# Designing an antibody Fv against the ferric uptake regulation protein

The target is the ferric uptake regulation protein: MRMTEQRRVIARVLDGADDHPDVEELYRRSVEVDPKISISTVYRTVRLFEDIGIIERHDFRDGRSRYETVPEEHHDHLIDLKTGQVIEFHSAEIEALQERIAREHGFRLVDHRLELYGIPLKKGDA

The starting Fv, with heavy (H:) and light (L:) chains each numbered sequentially: VH: EVQLVESGGGLVQPGGSLRLSCAASGFTFSKYLMNWVRQAPGKGLEWVGQIRIKSNGYTTHYAESVKGRFTISRDDSKNSLYLQMNSLKTEDTAVYYCARQWGPTSSLDYWGQGTTVTVSS VL: DIVMTQTPLSLSVTPGQPASISCKSSQSLLSRFFLILLNWVLQKPGQSPQRLIYELDMRDSGVPDRFSGSGSGTDFTLKISRVEAEDVGVYYCMQSLSLPTFGQGTKLEIK

Structure prediction before any mutation:
């Protein structure tokens, strides 16, 4: 894969992207660094990174495709229904429960996907 | 214009505690990982620790030399980074810098001016 | 932890002459995005550190083109084509592939 200057910018933006941006948001962030970057360049670059397996595309219920780097450590997703923000989390308690349920039904758990959808609590409700 | 301003340094006895602050301005603080780096007198740079952002659960990482004694926190509403230093040792004497980092593999692109911590009897 | 080793630790150069600083890492600094995550930091006398070069060869804003970074695998070099008096200070290599670690620093002085 040839790393052009514009592909380096897009890769750098993706490195710091912890909120699972869509292509439009990746484009907006990339042009802040290099105004000559086109949305078609962002699409092609994201497609190349997806094809070689260094980012994942996620199609959530809100109908928007989002992208994250392939995680080295497992995590789950919480989706804010009002904004579409995606929050990564990991819970040993949830994983222990999932393993117990699988064992109770005669299975060894090998993988799972967990997506939580919610609305923000009001400031001060904590 | 990006600015990082450390404060809270001073003279403290071994076994004491001190809290450093880093005030950020000129950028969206909540989007950046933040680091503490220190430099003992006449010595090189030593990374101390890092705090990540809200979507990462504000996870922290520490150099082995400070783990268990130092705690990094941030308050995104105040654009502020903190370093709580407990059980201080003479070898913690250094200038402490805060430094900004975009993503986990990005460089430290802006550094503050530093605040001096002296741990001596 | 990725260990960064710099040579020389001290360098004295006549103005107008080239300078070269070596940095070696204990493992490859090539990222999954095909970026080489080797960075250079300069600390001028009495000042805080400032980024000089990132991603192997990208000069930070305001850095003169007489500074260049290169390397591959585990071997990296910072070159100054013509040293000027304002270049004095301590140069650190730093890796950002994982949690940051620094080389020992190279003090550049004018003869």
């Amino acid at each position: 894969m040839r790393m052009t200057e514009q592909r380096r910018v897009i890769a750098r933006v993706l490195d710091g992207a912890d909120d699972h941006p869509d292509v439009e948001e990746l484009y907006r962030r990339s042009v802040e660094v290099d105004p000559k970057i086109s949305i078609s360049t962002v699409y092609r670059t994201v497609r190349l990174f997806e094809d070689i397996g260094i980012i994942e595309r996620h199609d959530f219920r809100d109908g928007r495709s989002r992208y994250e780097t392939v995680p080295e450590e497992h995590h789950d997703h919480l989706i804010d229904l009002k904004t579409g923000q995606v929050i990564e989390f990991h819970s040993a308690e949830i994983e222990a429960l999932q393993e117990r349920i699988a064992r109770e039904h005669g299975f060894r758990l090998v993988d799972h996907r967990l997506e939580l959808y919610g609305i923000p609590l009001k400031k001060g409700d904590a | 214009e990006v600015q990082l301003v450390e404060s809270g340094g001073g003279l403290v006895q071994p076994g004491g505690s001190l809290r450093l602050s880093c005030a950020a301005s000129g950028f969206t603080f909540s989007k950046y990982l933040m680091n503490w780096v220190r430099q003992a007198p006449g010595k090189g740079l030593e990374w101390v620790g890092q705090i990540r952002i809200k979507s990462n659960g504000y996870t922290t990482h520490y150099a082995e030399s400070v783990k268990g004694r130092f705690t990094i926190s941030r308050d995104d509403s105040k654009n502020s980074l903190y370093l709580q230093m407990n059980s201080l040792k003479t070898e913690d004497t250094a200038v402490y810098y805060c430094a900004r980092q975009w993503g986990p593999t990005s460089s430290l692109d802006y550094w503050g001016q530093g605040t001096t911590v002296t741990v001596s009897s | 932890d990725i260990v960064m080793t710099q040579t020389p630790l001290s360098l004295s150069v006549t103005p107008g002459q080239p300078a070269s600083i070596s940095c070696k890492s204990s493992q490859s600094l090539l990222s999954r995005f095909f970026l080489i995550l080797l960075n250079w930091v300069l600390q001028k006398p009495g000042q805080s550190p400032q980024r000089l070069i990132y991603e192997l060869d990208m000069r930070d804003s305001g850095v003169p083109d007489r500074f260049s970074g290169s390397g591959s695998g585990t071997d990296f070099t910072l070159k100054i084509s013509r040293v000027e008096a304002e270049d004095v200070g301590v140069y650190y290599c730093m890796q950002s592939l994982s949690l940051p670690t620094f080389g020992q620093g190279t003090k550049l002085e004018i003869k």

All structures and mutation effects here come from computer predictions, not measurements.

## CDR-H3 and CDR-L1

What do H:S106L in CDR-H3 and L:F33M in CDR-L1 do together? The modelled interaction gets weaker, so the starting design remains the running best. H:S106 hydrogen-bonds to D15 (target residues carry no prefix), while L:F33 rests against A11, L14, F49, I54, I55 and T69. Leucine lacks serine's hydroxyl and methionine lacks the flat ring. Either loss could matter, but the mutant cannot be placed reliably on the target.

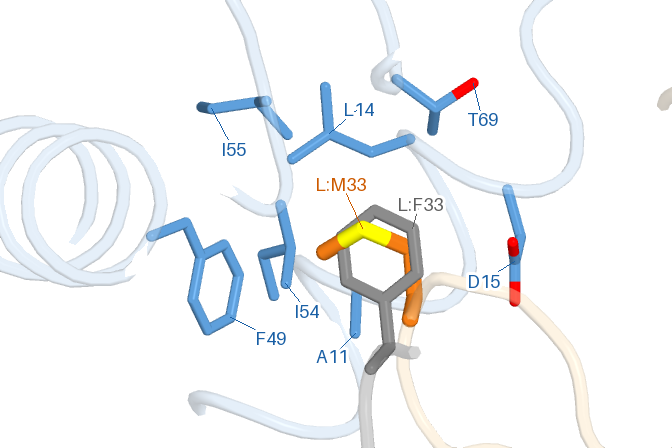
L:F33M, with the old side chain in gray, the new one in orange, and target residues including A11, L14, F49 and I54 in blue. Throughout, dashed lines are the polar contacts of just the one model drawn; only those that persist from model to model count as bonds in the text.

How does H:P104R fare alone? The modelled interaction is about as strong as before, and the mutation is not kept. Proline lies against D15, whereas arginine forms a salt bridge with D18 and a main-chain hydrogen bond with G16. The binder shifts: L:S31 gains a hydrogen bond to D15, but those from H:S55 to D18 and from H:W102 to the R12 backbone disappear. Gains and losses may simply cancel.

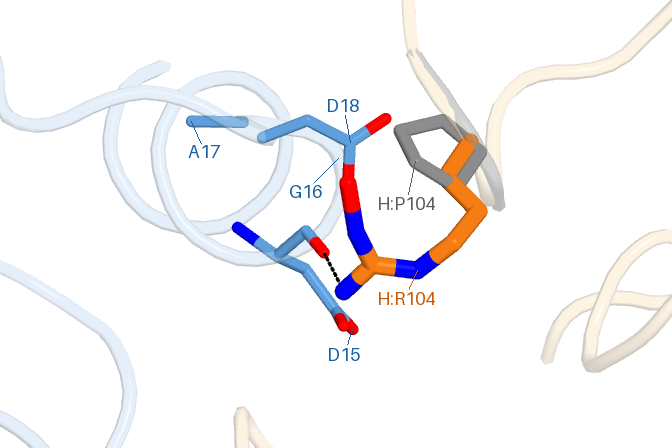
H:P104R near target D15, G16 and D18, with the old binder laid onto the new pose.

What follows from L:R32W in CDR-L1? The modelled interaction becomes far weaker. The arginine lies along I54 and V70 and hydrogen-bonds to the V70 backbone. No dependable arrangement emerges with tryptophan, whose rigid ring may be a poor substitute for a long, flexible side chain with a polar tip.

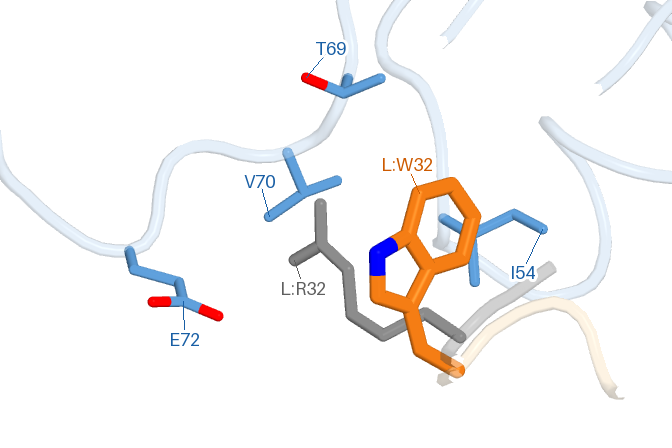
L:R32W laid onto the earlier pose, beside target I54, T69, V70 and E72.

What happens with H:W102R and H:G103L, neighbours in CDR-H3? Together they make the modelled interaction much weaker. Beforehand, H:W102 touches G16 and hydrogen-bonds to the R12 backbone, while H:G103 only grazes D15 and G16. The new contacts are uncertain. A positive charge near R12 could be unfavorable, or leucine could crowd the helix.

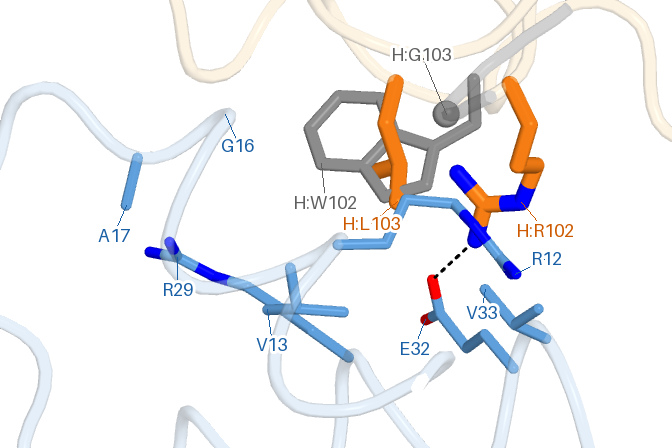
H:W102R and H:G103L with target residues including R12, V13, G16 and V33.

## Around target R8 and D18

How does the complex respond to L:E55R in CDR-L2? Its modelled interaction weakens sharply. The glutamate forms salt bridges with R8 and R12, a helical turn apart, and its backbone hydrogen-bonds to R8. The mutant has no trustworthy placement, probably because reversing the charge turns attraction to these arginines into repulsion.

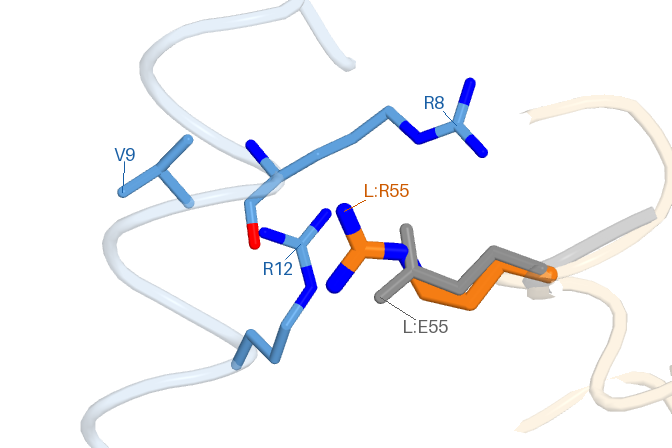
L:E55R laid onto the earlier pose, facing target R8, V9 and R12.

What if H:I53Q in CDR-H2 is combined with L:L35N in CDR-L1? The modelled interaction stays roughly level, and neither mutation is carried forward. H:I53 leans on D18 and L:L35 on R8, while their polar replacements only skim the target. L:E55 gains contact with R12, which may compensate, or the original contacts may contribute little here.

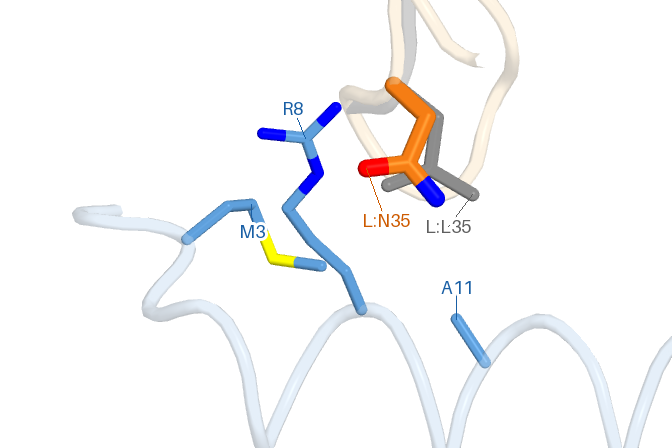
L:L35N near target M3, R8 and A11, with the old binder laid onto the new pose.

And H:N56H in CDR-H2 with L:L35Y? This pair gives a far weaker modelled interaction. H:N56 makes only a glancing contact with E88, and L:L35 sits against R8. Tyrosine may be too bulky for the space beside that helix, but the mutant's position is unresolved and histidine could share the blame.

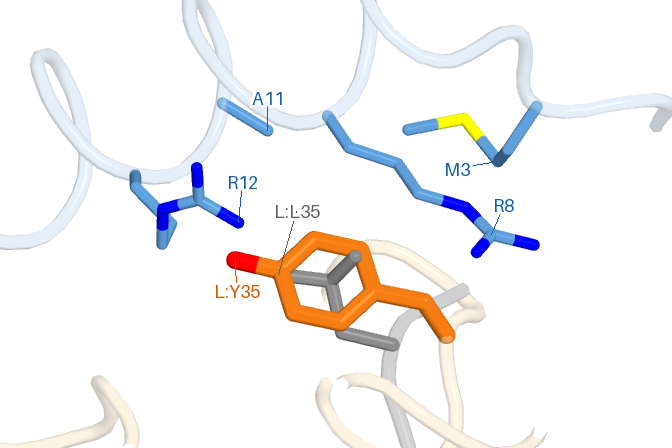
L:L35Y among target M3, R8, A11 and R12.

## CDR-H3 and CDR-L2 along the R8–G16 helix

What comes of H:G103N together with L:M58L in CDR-L2? The modelled interaction gets stronger, and this mutant becomes the running best. Where glycine hardly reached the target, asparagine meets G16 and hydrogen-bonds to the R12 backbone. Leucine keeps methionine's contact with R8.

As the binder shifts, H:N56 takes over from H:S55 in hydrogen-bonding to D18, and H:W102 gives up its bond to the R12 backbone while gaining contact with V13. A small amide suits exposed backbone near a helix end, making asparagine the likelier contributor, though this pair does not isolate it.

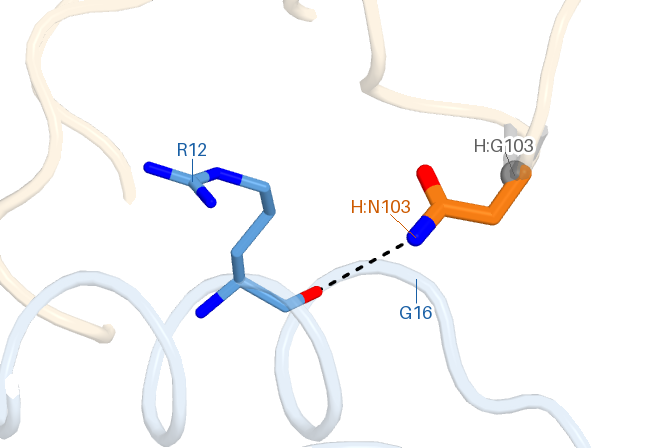
H:G103N beside target R12 and G16, with the old binder laid onto the new pose.

On this background, what do H:P104R and H:S106T do? They strengthen the modelled interaction, and both join the running best. Proline's contact with G16 gives way to an arginine that lies against D18 and forms a salt bridge with it. H:S106 has no consistent contact by now, whereas threonine reaches R12, perhaps through its extra methyl group. Since H:P104R alone made little difference earlier, the gain may depend on threonine, on the changed background, or on both.

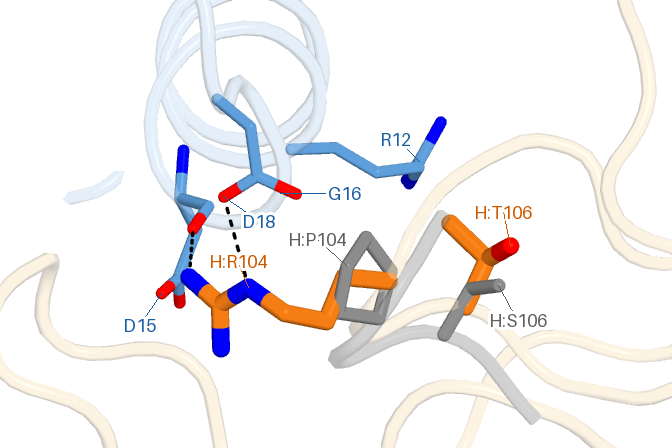
H:P104R and H:S106T with target R12, D15, G16 and D18.

What is the effect of H:N103G with L:L58E? A much weaker modelled interaction results, and both are discarded. Glycine removes the side chain that meets G16 and the R12 backbone, and glutamate replaces the leucine resting on R8. An acid beside arginine might look attractive, but no reliable complex emerges to show a salt bridge, and the two effects cannot be separated.

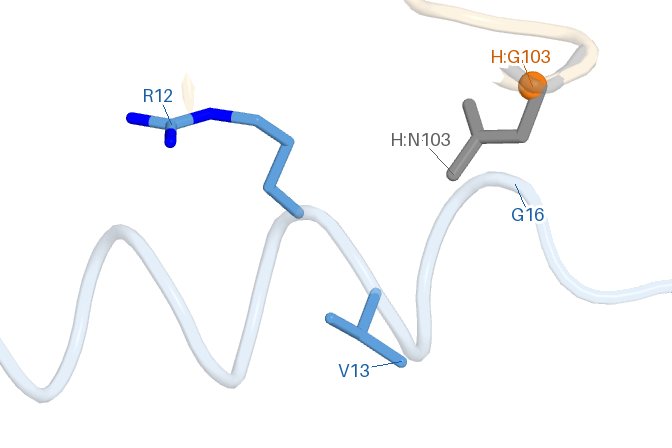
H:N103G laid onto the earlier pose, next to target R12, V13 and G16.

## CDR-L1 and the hydrophobic patch

What does L:F34L do by itself? The modelled interaction grows stronger, giving a new running best. Phenylalanine contacts M1, M3, F49 and I52, while leucine settles against M3 and I54 as the binder shifts. The smaller, branched side chain may fit this nonpolar surface more comfortably, although the contacts alone do not explain the gain.

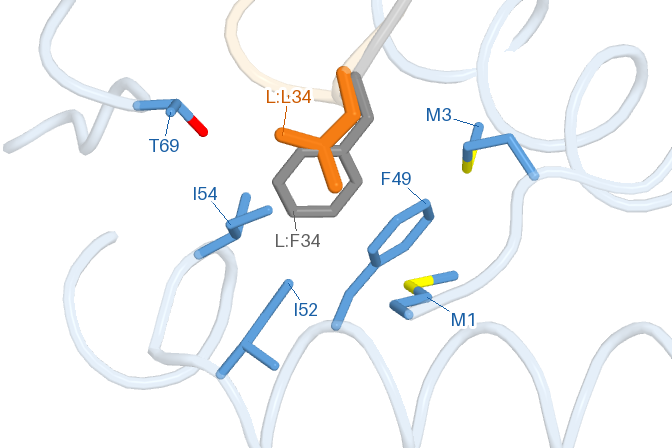
L:F34L near target M1, M3, F49, I52 and I54, with the old binder laid onto the new pose.

What happens when H:N103G and L:L34F restore two starting residues? The modelled interaction is far weaker than that of the running best. Phenylalanine returns to M1, M3, F49 and I52, while glycine loses the bond to the R12 backbone and merely brushes G16. The binder moves, gaining other heavy-chain contacts with D18 but losing the H:N56 hydrogen bond and the contacts of H:W102 with R12 and V33. The drop seems larger than undoing L:F34L alone would explain, which suggests that H:N103 matters.

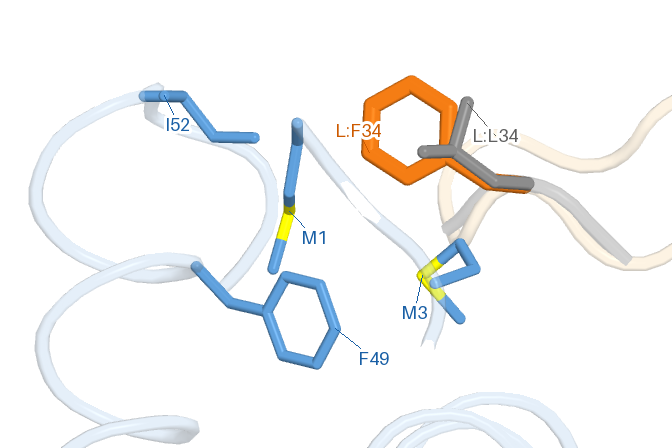
L:L34F beside target M1, M3, F49 and I52, with the old binder laid onto the new pose.

How do L:F33M and L:L35F fare as a pair? They weaken the modelled interaction greatly. Methionine keeps the contacts of L:F33, adding T69 and a backbone hydrogen bond to D15. The new phenylalanine keeps leucine's contacts with R8, A11 and R12 and also reaches D15. However, the binder shifts, separating H:T106 from R12 and L:L34 from M3, and breaking the backbone hydrogen bond from L:E55 to R8. These losses may outweigh the local gains.

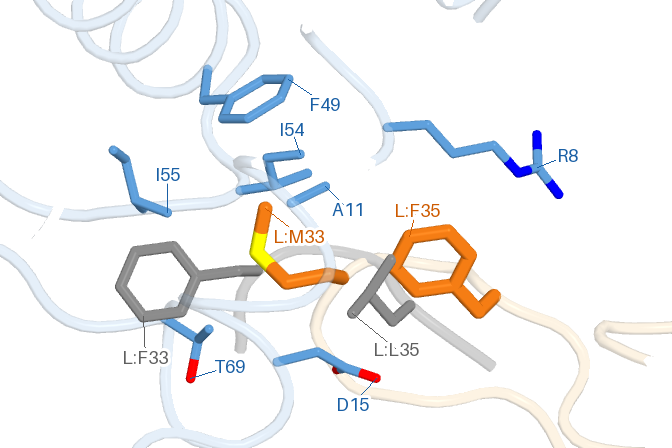
L:F33M and L:L35F with target residues including R8, A11, D15, F49 and I54.

What about L:F33R with L:E55Y? Here the modelled interaction gets much weaker, and the mutant's contacts cannot be assigned. Arginine brings a charge to the largely nonpolar site formed by A11, L14, F49, I54 and I55. Tyrosine removes the charge that pairs with R8 and R12. Either mismatch could account for the result.

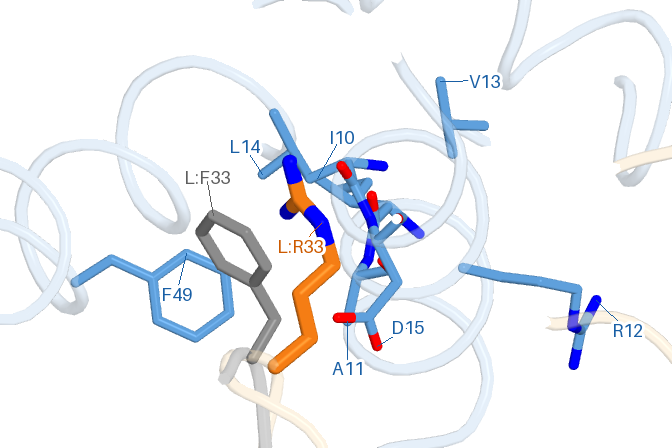
L:F33R laid onto the earlier pose, near target A11, L14, D15 and F49.

Where does L:L34T lead? It leads to a weaker modelled interaction, so leucine stays. In place of leucine's contacts with M3 and I54, threonine only grazes M1, M3, F49 and I54 in a shifted complex. It is probably too short and polar for this patch, so the benefit of L:F34L does not mean that smaller is always better.

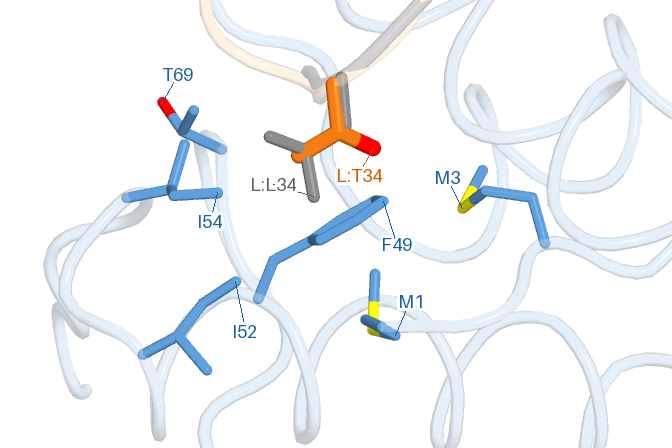
L:L34T among target residues including M1, M3, F49 and I54.

What do the reversions L:L34F and L:L58M do together? The modelled interaction weakens, and the running best stands. The binder shifts, with phenylalanine again touching M1, M3, F49 and I52 but not I54. Methionine meets R8 just as leucine does. Undoing L:F34L could be explanation enough, so the value of leucine at L:58 remains open.

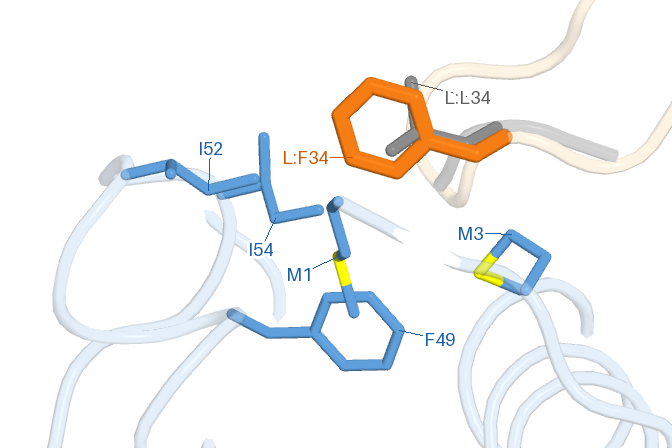
L:L34F near target M1, M3, F49, I52 and I54, with the old binder laid onto the new pose.

What results from L:L30K with L:L35Y, both in CDR-L1? The modelled interaction turns far weaker, with no credible placement for the mutant. L:L30 has no regular partner on the target, whereas L:L35 nestles against R8, A11 and R12. Every mutant with an aromatic residue at L:35 fares much worse, which hints at crowding, but each carries a second mutation. Here lysine might also disturb the loop.

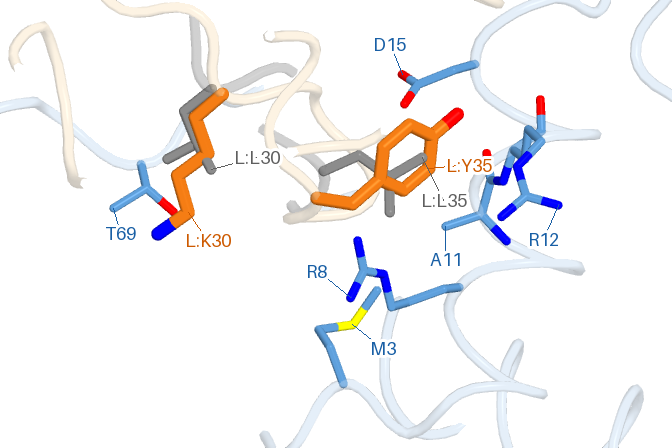
L:L35Y and L:L30K laid onto the earlier pose, with target residues including R8, A11, R12 and D15.

## The whole interface

The best design overall carries H:G103N, H:P104R, H:S106T, L:F34L and L:M58L. Its modelled interaction is far stronger than that of the starting design, and its interface is predicted with confidence.

Its sequence is: VH: EVQLVESGGGLVQPGGSLRLSCAASGFTFSKYLMNWVRQAPGKGLEWVGQIRIKSNGYTTHYAESVKGRFTISRDDSKNSLYLQMNSLKTEDTAVYYCARQWNRTTSLDYWGQGTTVTVSS VL: DIVMTQTPLSLSVTPGQPASISCKSSQSLLSRFLLILLNWVLQKPGQSPQRLIYELDLRDSGVPDRFSGSGSGTDFTLKISRVEAEDVGVYYCMQSLSLPTFGQGTKLEIK

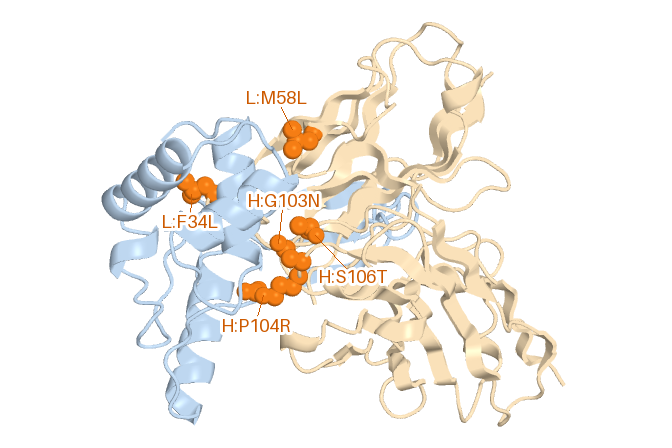
The final complex, with the target in pale blue, the binder in pale orange and the side chains that differ from the start as orange spheres.

The predictions favor a binder that follows the changing chemistry along the target's R8–G16 helix. At the basic end, they favor acids, with L:E55 pairing with R8 and R12 and L:D57 with R8, flanked by nonpolar side chains at L:35 and L:58. Toward the other end, they favor a small amide at H:103 for the R12 backbone, and the combination of arginine at H:104 for D18 with threonine at H:106 for R12. H:W102 covers R12, V13 and V33, while L:S31 and H:N56 hydrogen-bond to D15 and D18 respectively.

On the hydrophobic patch, the predictions favor arginine at L:32 alongside I54, phenylalanine at L:33 against L14, F49 and I55, and a medium-sized aliphatic residue at L:34, where leucine outperforms both phenylalanine and threonine.

They argue most directly against a positive charge at L:55 and tryptophan at L:32. With less certainty, because the evidence comes from paired mutations, they also disfavor aromatic rings at L:35, methionine or arginine at L:33, and a return to glycine at H:103.